Nanobody substitutions against a Tlde1 domain-containing protein

The target is a Tlde1 domain-containing protein from Erwiniaceae, and the sequence used may be one domain of it.

Target sequence: MPWIFQQSTGRLSHNQQSIEQGYSGFPPHVNRPDSQHRVNLGPIPIGEYRLGIVTSSRGPLTIVLHPSPHNIMFGRHSFRIHGDSLTKPGYASQGCINLKARTRQLMANSADRLVRVIR

Starting nanobody (VHH): EVQLVESGGGLVQPGGSLTLSCAASGSISSFHGMAWYRQAPGKKRELVAGIIDEGVTSYMDSVKGRFTISRDNAKNSVYLQMNSLRAEDTAVYYCAAPSITEVTFTVYWGQGTLVTVSS

A model of the two together, with the target as the first chain:
């Protein structure tokens, strides 16, 4: 079953259960589907992504996201799942998905490697 | 059932112009947008241009300023105006409509229309 991230709410769901409400994008464009084309500002674009390797590039438990070649990406790239800023909560994303460490650990350990981003 | 029908391909000289058309029929409510892809011999299919709701467009770098995607919502149609055509634009052009829901990610494809740019 794919993980489902909803742009408009920041909600992550899996197996038909709401897991967390995170966010994607930078204020005032955070979680705004109509801003998904805005580089470094809008939420992660609608489409399908594959969970990649875990790194520490954006803090602990950073998960790389690999977009499907069929996604409309607006020239945007380098998407990840990572944690929020301790000092500026809500301002840690330029398009990456921000989720708490427990959720990122669940996703990193999961056999379900697909993430579907919907409006 | 969704169908996409392309038209407008043909043989054109370098520097010339063509307009491609794509008409969509069937249930389109889950479409994210519409797009044009192309595939040249021996190359992978690549996204050329896309248009999503509210008229937001995206273009590959090599066609910016030469190609214009537009949409007619009343006719459920998308168009690609191709100007200043070059030999490297020779390809089969495919209309596509990504459809994404929580339960599906499907890209509907047309049959393709051949564009040949040659002296």
């Amino acid at each position: 079953m794919p993980w489902i991230f909803q742009q408009s709410t920041g909600r992550l769901s899996h197996n038909q259960q709401s897991i967390e409400q995170g966010y994607s994008g930078f204020p005032p464009h955070v979680n705004r589907p109509d801003s998904q084309h805005r580089v470094n500002l809008g939420p992660i674009p609608i489409g399908e992504y594959r969970l990649g390797i875990v790194t520490s590039s954006r803090g602990p438990l950073t998960i790389v996201l690999h977009p499907s070649p069929h996604n409309i990406m607006f020239g945007r790239h380098s998407f990840r799942i990572h944690g929020d800023s301790l000092t500026k909560p809500g301002y840690a994303s330029q398009g990456c998905i921000n989720l708490k460490a427990r959720t990122r650990q669940l996703m990193a350990n999961s056999a379900d490697r697909l993430v579907r981003v919907i409006r | 059932e969704v169908q996409l029908v392309e038209s407008g391909g043909g043989l054109v000289q370098p520097g010339g112009s063509l307009t491609l058309s794509c008409a969509a029929s069937g249930s389109i409510s889950s479409f994210h947008g519409m797009a044009w892809y192309r595939q040249a011999p021996g190359k992978k299919r690549e996204l050329v241009a896309g248009i999503i709701d509210e008229g937001v467009t995206s273009y590959m770098d090599s066609v910016k300023g030469r190609f214009t995607i537009s949409r007619d919502n009343a006719k459920n149609s998308v168009y690609l105006q191709m100007n200043s055509l070059r030999a490297e634009d020779t390809a089969v052009y495919y209309c596509a409509a990504p459809s994404i829901t929580e339960v599906t990610f499907t890209v509907y494809w047309g049959q393709g229309t051949l564009v040949t740019v040659s002296s």

The site on the target spans helical Gln36 and His37, strand residues including Ile4, Gly47, Glu48 and Arg116, and loop residues including Ile46, His70, Ile72 and Phe74. Numbering is sequential along each chain and follows no antibody scheme.

All structures and effects on binding described here are computed, not measured. Each step makes substitutions in the best nanobody so far, the incumbent, which changes only when a variant outranks it.

Q: In step 1, the binder's His32, in CDR1, rests against target Ile46. Should His32Tyr be considered a gain-of-binding variant?

A: Yes, it gains predicted binding and becomes the incumbent. Tyrosine also meets Ile46, while binder Ile100 loses touch with that residue, so the contacts alone do not explain the gain.

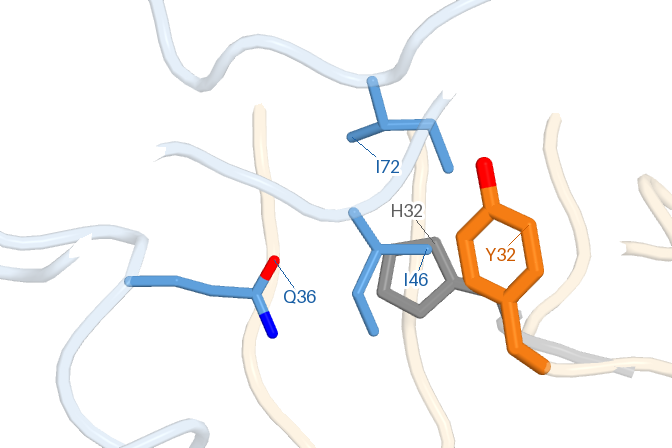
His32Tyr near target Gln36, Ile46 and Ile72, with the old side chain gray, the new one orange and target residues blue. Each close-up shows one of several predicted models, with close polar atoms joined by dashes; the discussion ignores those that don't recur across predictions.

Q: Step 2 pairs Ile52Tyr in CDR2 with Phe105Asn in CDR3. The isoleucine touches target Gln36 and Phe74, and the phenylalanine touches target Glu48 and His70. What happens to binding?

A: Predicted binding decreases sharply. The variant cannot be placed reliably on the target, and this step alone cannot apportion the loss.

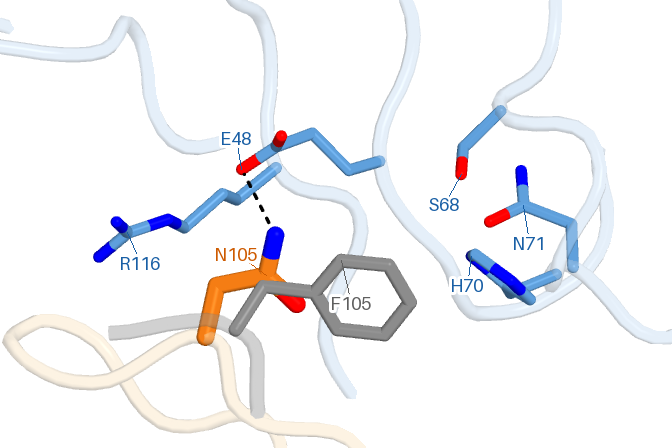
Phe105Asn near target Glu48, His70 and Arg116.

Q: Step 3 combines Ile52Ser with Thr104Gln. Ile52 lies against target Gln36 and Phe74, while Thr104, in CDR3, grazes target Arg116. Is this a downgrade from the incumbent?

A: Yes, a predicted downgrade. Serine keeps Phe74 but loses Gln36, and glutamine still only grazes Arg116. Binder Tyr37 and Ser58 lose hydrogen bonds to the target backbone, and binder Glu54 comes near the like-charged target Asp34. The smaller residue may let CDR2 shift, though neither substitution is isolated.

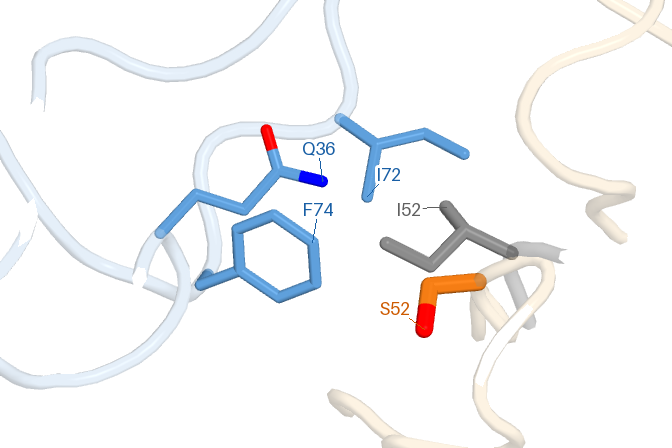
Ile52Ser near target Gln36, Ile72 and Phe74.

Q: Step 4 makes Ile52Tyr alone, at the same contact with target Gln36 and Phe74. Does it gain binding?

A: No, it loses heavily in predicted binding and gives no dependable model of the complex. Ile52Tyr is thus enough for a loss like that in step 2, perhaps because its ring is too bulky here.

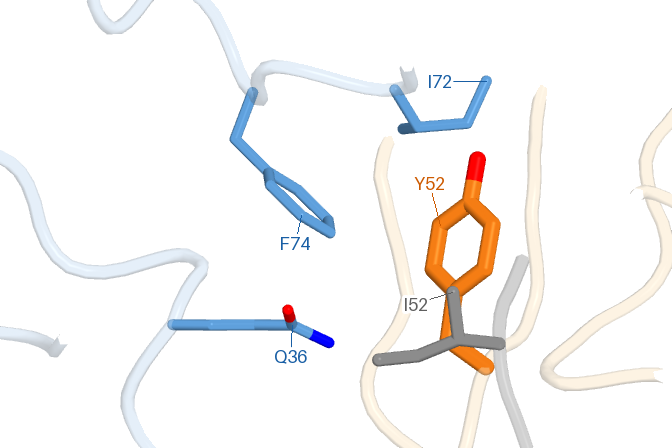
Ile52Tyr near target Gln36, Ile72 and Phe74.

Q: Binder Ser58, in CDR2, touches target Phe74 and hydrogen-bonds to its backbone. What happens when step 5 introduces Ser58Lys?

A: Predicted binding falls steeply, and the bound arrangement is uncertain. A long, charged lysine probably cannot reproduce serine's close approach to the backbone.

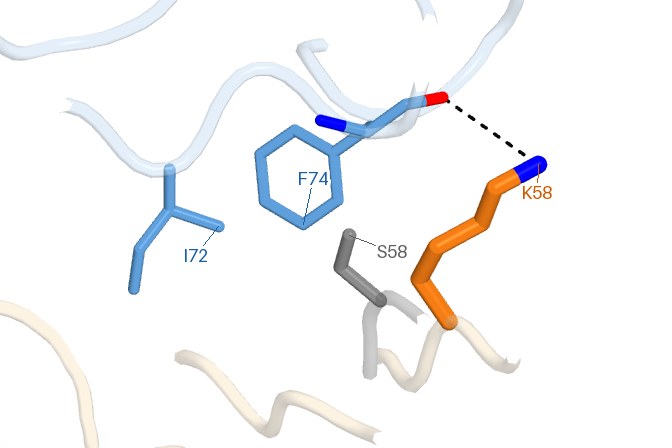
Ser58Lys near target Ile72 and Phe74.

Q: Step 6 makes Tyr32Phe, beside target Ile46, and Phe105Leu, beside target Glu48 and His70. Should the pair count as a downgrade?

A: Yes, a large predicted downgrade. With no trustworthy placement, the removal of a hydroxyl cannot be weighed against the removal of a ring.

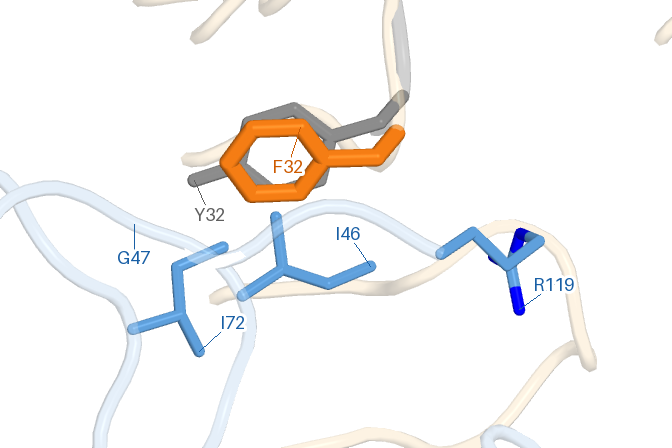
Tyr32Phe near target Ile46, Gly47, Ile72 and Arg119.

Q: Binder Glu102 and Val103, in CDR3, both form backbone hydrogen bonds with target Arg116, and Glu102 also touches target Ile4. Is step 7, Glu102Leu with Val103Asp, a gain-of-binding variant?

A: No, it loses predicted binding. Leucine keeps the backbone bond and trades Ile4 for target Ile118, and binder Ile100 regains target Ile46. Aspartate makes only glancing contact with Arg116, but it is unclear whether its missing bond causes the loss.

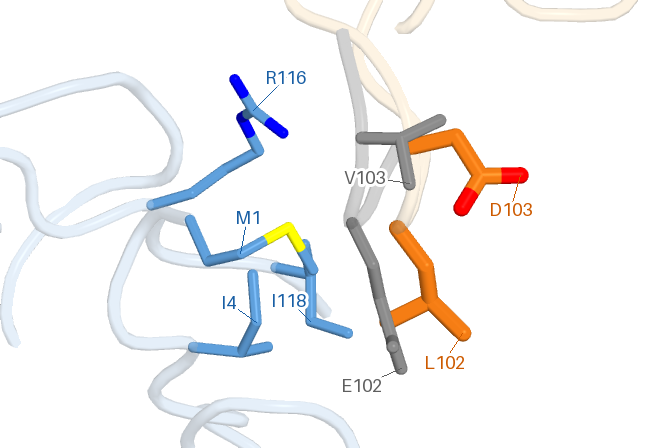
Glu102Leu and Val103Asp near target Ile4, Arg116 and Ile118.

Q: Step 8 introduces Ile100Asp and Thr104Phe in CDR3. Ile100 sits against target Gly47 and Arg116, and Thr104 just reaches Arg116. How does binding respond?

A: Computed binding decreases greatly, with no reliable bound structure. Burying a charge at position 100 could be costly, as could extra bulk at 104, but the two are not separated.

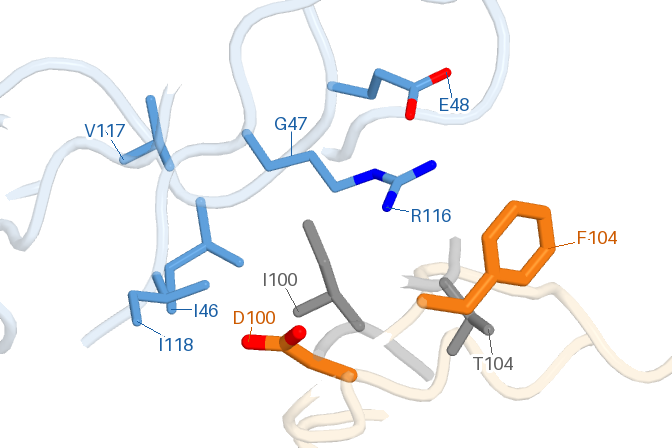
Ile100Asp and Thr104Phe laid onto the earlier design's pose, near target Ile46, Gly47 and Arg116.

Q: Step 9 makes Val103Asp alone, where the binder's backbone bonds to target Arg116. Is it a downgrade?

A: Yes, a large one in the prediction. The backbone bond survives, so the contacts offer no explanation. The loss is milder in step 7, which suggests that Glu102Leu partly offsets it.

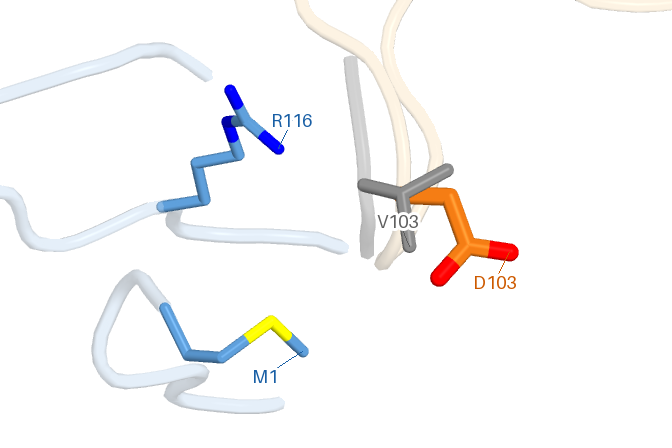
Val103Asp near target Met1 and Arg116.

Q: Step 10 joins Ile100Val to Glu102Arg. Ile100 contacts target Gly47 and Arg116, while Glu102 touches target Ile4 and bonds through its backbone to Arg116. Does the pair gain binding?

A: No, predicted binding drops far, and the complex cannot be modelled with confidence. Repulsion between the new arginine and target Arg116 is one possible cause.

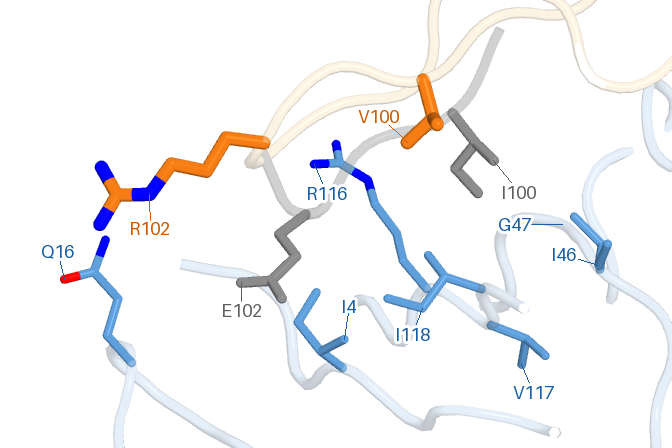
Ile100Val and Glu102Arg laid onto the earlier design's pose, near target Ile4, Gly47 and Arg116.

Q: Binder Val56, in CDR2, leans on target His37 and Phe74. What does Val56Ala do to binding in step 11?

A: Predicted binding increases greatly, and the incumbent now carries His32Tyr and Val56Ala. Alanine keeps both contacts, and the binder's framework Tyr37 settles against target His70. The smaller side chain may let the surfaces fit more closely.

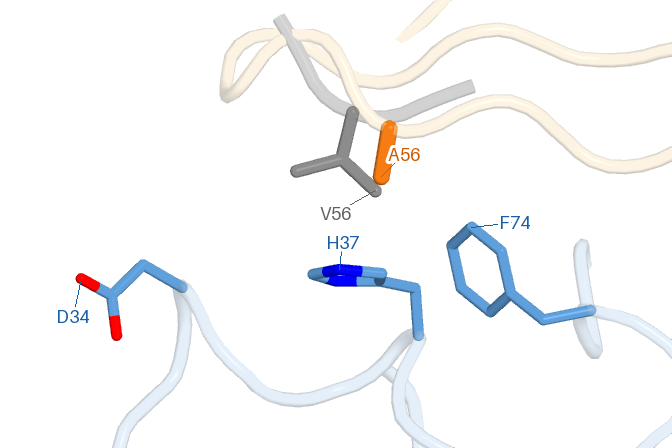
Val56Ala near target Asp34, His37 and Phe74.

Q: In this incumbent, Phe105 lies against target Glu48 and Arg116. Is Phe105Leu, in step 12, a downgrade?

A: Yes, a severe predicted downgrade. Leucine retains only Glu48. Binder Glu102 loses its backbone bond to Arg116, and binder Ile52 and Ala56 lose target Ile72 and Phe74, respectively. Contact between position 105 and Arg116 may help seat the wider interface.

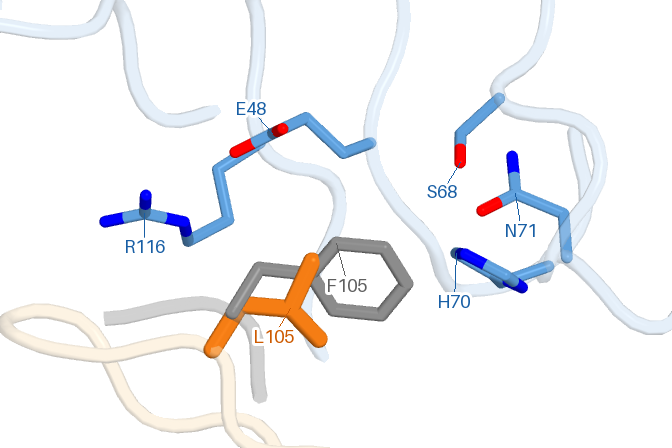
Phe105Leu near target Glu48, His70 and Arg116.

Q: Step 13 makes Ser58Gly, where serine touches target Phe74 and bonds to its backbone. Is this a gain-of-binding variant?

A: No, it loses modelled binding. Glycine hardly reaches Phe74 and has no hydroxyl for the hydrogen bond, which probably accounts for the decline.

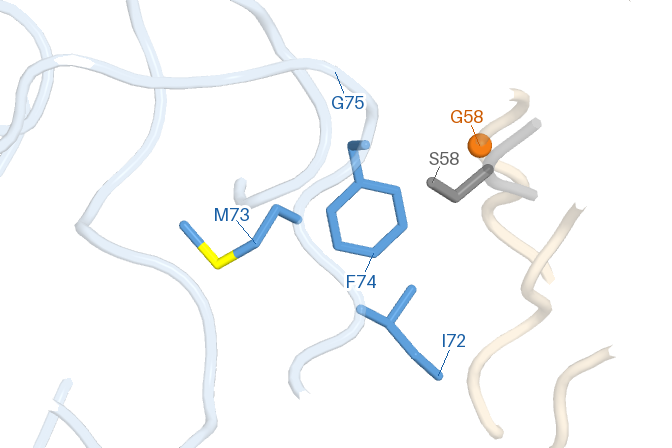
Ser58Gly near target Ile72, Met73, Phe74 and Gly75.

Q: Step 14 introduces Tyr32Val, where the ring rests on target Ile46. What happens to binding?

A: Predicted binding stays about the same, so the incumbent keeps tyrosine. Valine still meets Ile46, and both it and binder Phe31 gain backbone hydrogen bonds to target Arg119, which may compensate for the missing ring.

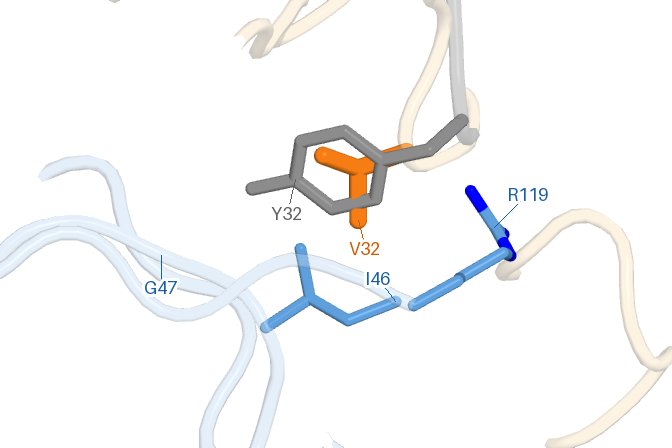
Tyr32Val near target Ile46, Gly47 and Arg119.

Q: Step 15 makes Phe105Thr, at the contact with target Glu48 and Arg116. Should it be considered a downgrade?

A: Yes, a predicted downgrade, though less so than leucine. Threonine touches Glu48 and hydrogen-bonds to Arg116, which may recover part of what a flat ring offers an arginine.

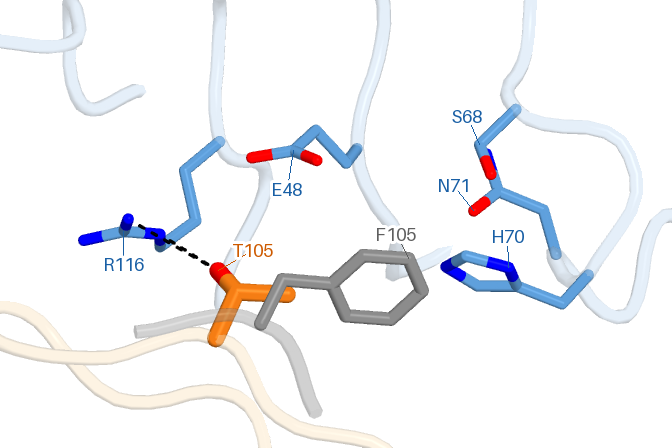
Phe105Thr near target Glu48, His70 and Arg116.

Q: Step 16 combines Tyr32His, at the contact with target Ile46, and Ser58Lys, at the hydrogen bond to target Phe74. Does this variant gain binding?

A: No, it loses much predicted binding and has no convincing placement. This agrees with steps 1 and 5, where histidine trails tyrosine and lysine falls far below serine.

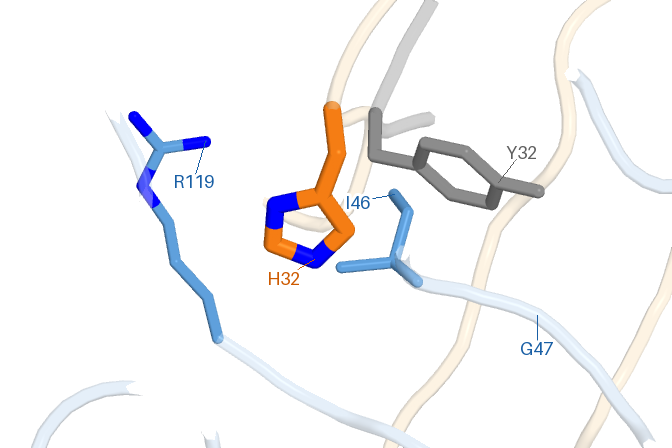
Tyr32His near target Ile46, Gly47 and Arg119.

Q: Step 17 introduces Pro98Thr and Thr104Ser in CDR3, where the old residues only brush target Ile72 and Arg116, respectively. What becomes of binding?

A: Predicted binding increases, and both substitutions join the incumbent. Thr98 just skims target His70, as Ser104 does Arg116. Elsewhere, binder Tyr32 gains a hydrogen bond to target Gln36 and contact with target Arg119, which also forms a salt bridge with binder Asp53. Binder Tyr37 loses its bond to the His70 backbone, and binder Ile52 and Ile100 lose target Gln36 and Ile118, respectively. The benefit seems indirect, perhaps through a changed loop shape, and neither substitution can be credited alone.

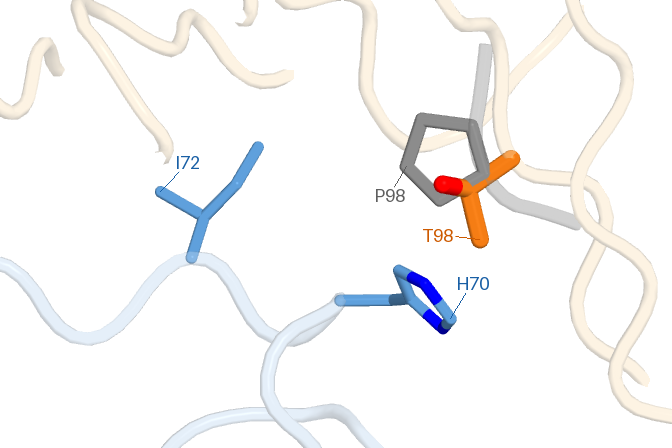
Pro98Thr near target His70 and Ile72.

Q: Binder Tyr32 now hydrogen-bonds to target Gln36 and touches target Ile46 and Arg119. Is Tyr32Phe, in step 18, a downgrade?

A: Yes, a large predicted downgrade. Phenylalanine keeps only Ile46, although binder Ile52 picks up Gln36 and binder Glu102 picks up target Ile118. The hydroxyl appears important when this ring occupies the position, whereas valine, in an earlier incumbent, may manage through backbone bonds.

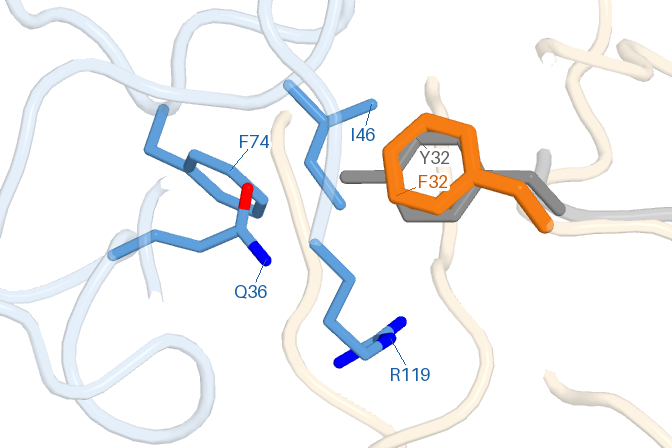
Tyr32Phe near target Gln36, Ile46, Phe74 and Arg119.

Q: Binder Ile100 contacts target Ile46, Gly47 and Arg116. Should Ile100Val, in step 19, be considered a gain-of-binding variant?

A: No, it is about neutral in predicted binding, and isoleucine stays. Valine gives up Gly47 but holds Ile46 and Arg116, which seems sufficient. This points toward Glu102Arg as the trouble in step 10, though the incumbent has changed since then.

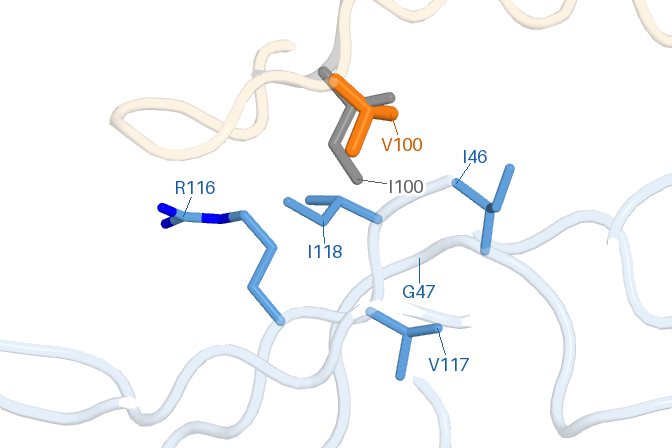
Ile100Val near target Ile46, Gly47 and Arg116.

The best design overall comes from step 17. It carries His32Tyr, Val56Ala, Pro98Thr and Thr104Ser, ranks far above the start in predicted binding, and has a confidently modelled interface.

Final sequence: EVQLVESGGGLVQPGGSLTLSCAASGSISSFYGMAWYRQAPGKKRELVAGIIDEGATSYMDSVKGRFTISRDNAKNSVYLQMNSLRAEDTAVYYCAATSITEVSFTVYWGQGTLVTVSS

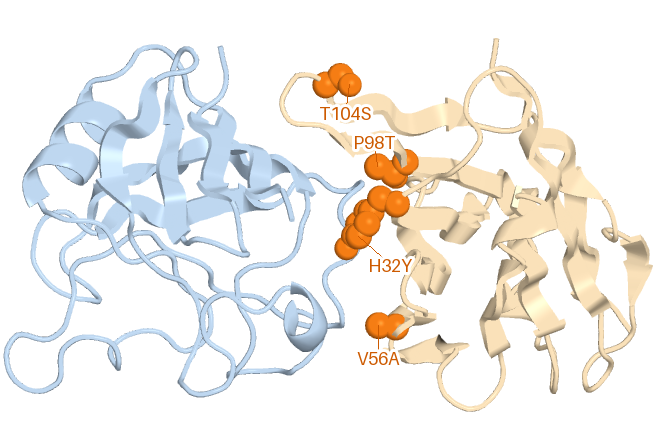
The whole final complex, with the target pale blue, the binder pale orange and side chains that differ from the start as orange spheres.

Around target Phe74, the predictions favor a closely fitted CDR2: isoleucine at 52, a small alanine at 56, and serine at 58 to bond with the target backbone. In CDR1 they favor Tyr32, which reaches target Gln36, Ile46 and Arg119, although valine matches it in one earlier design. The binder's acidic Asp53 and Glu54 pair with Arg119, and its Val107 and Trp109 cover target His70, but these four positions are not varied.

Along target Arg116, the predictions favor a branched hydrophobic residue at binder position 100, retention of Glu102 and Val103, and an aromatic Phe105 that also meets target Glu48 and His70. Thr98 and Ser104 are supported only as a pair. The substitutions to avoid, on these predictions, are histidine or phenylalanine at 32, tyrosine at 52, lysine or glycine at 58, aspartate at 103, and leucine or threonine at 105. Aspartate at 100 and arginine at 102 are also suspect, though each appears only in combination.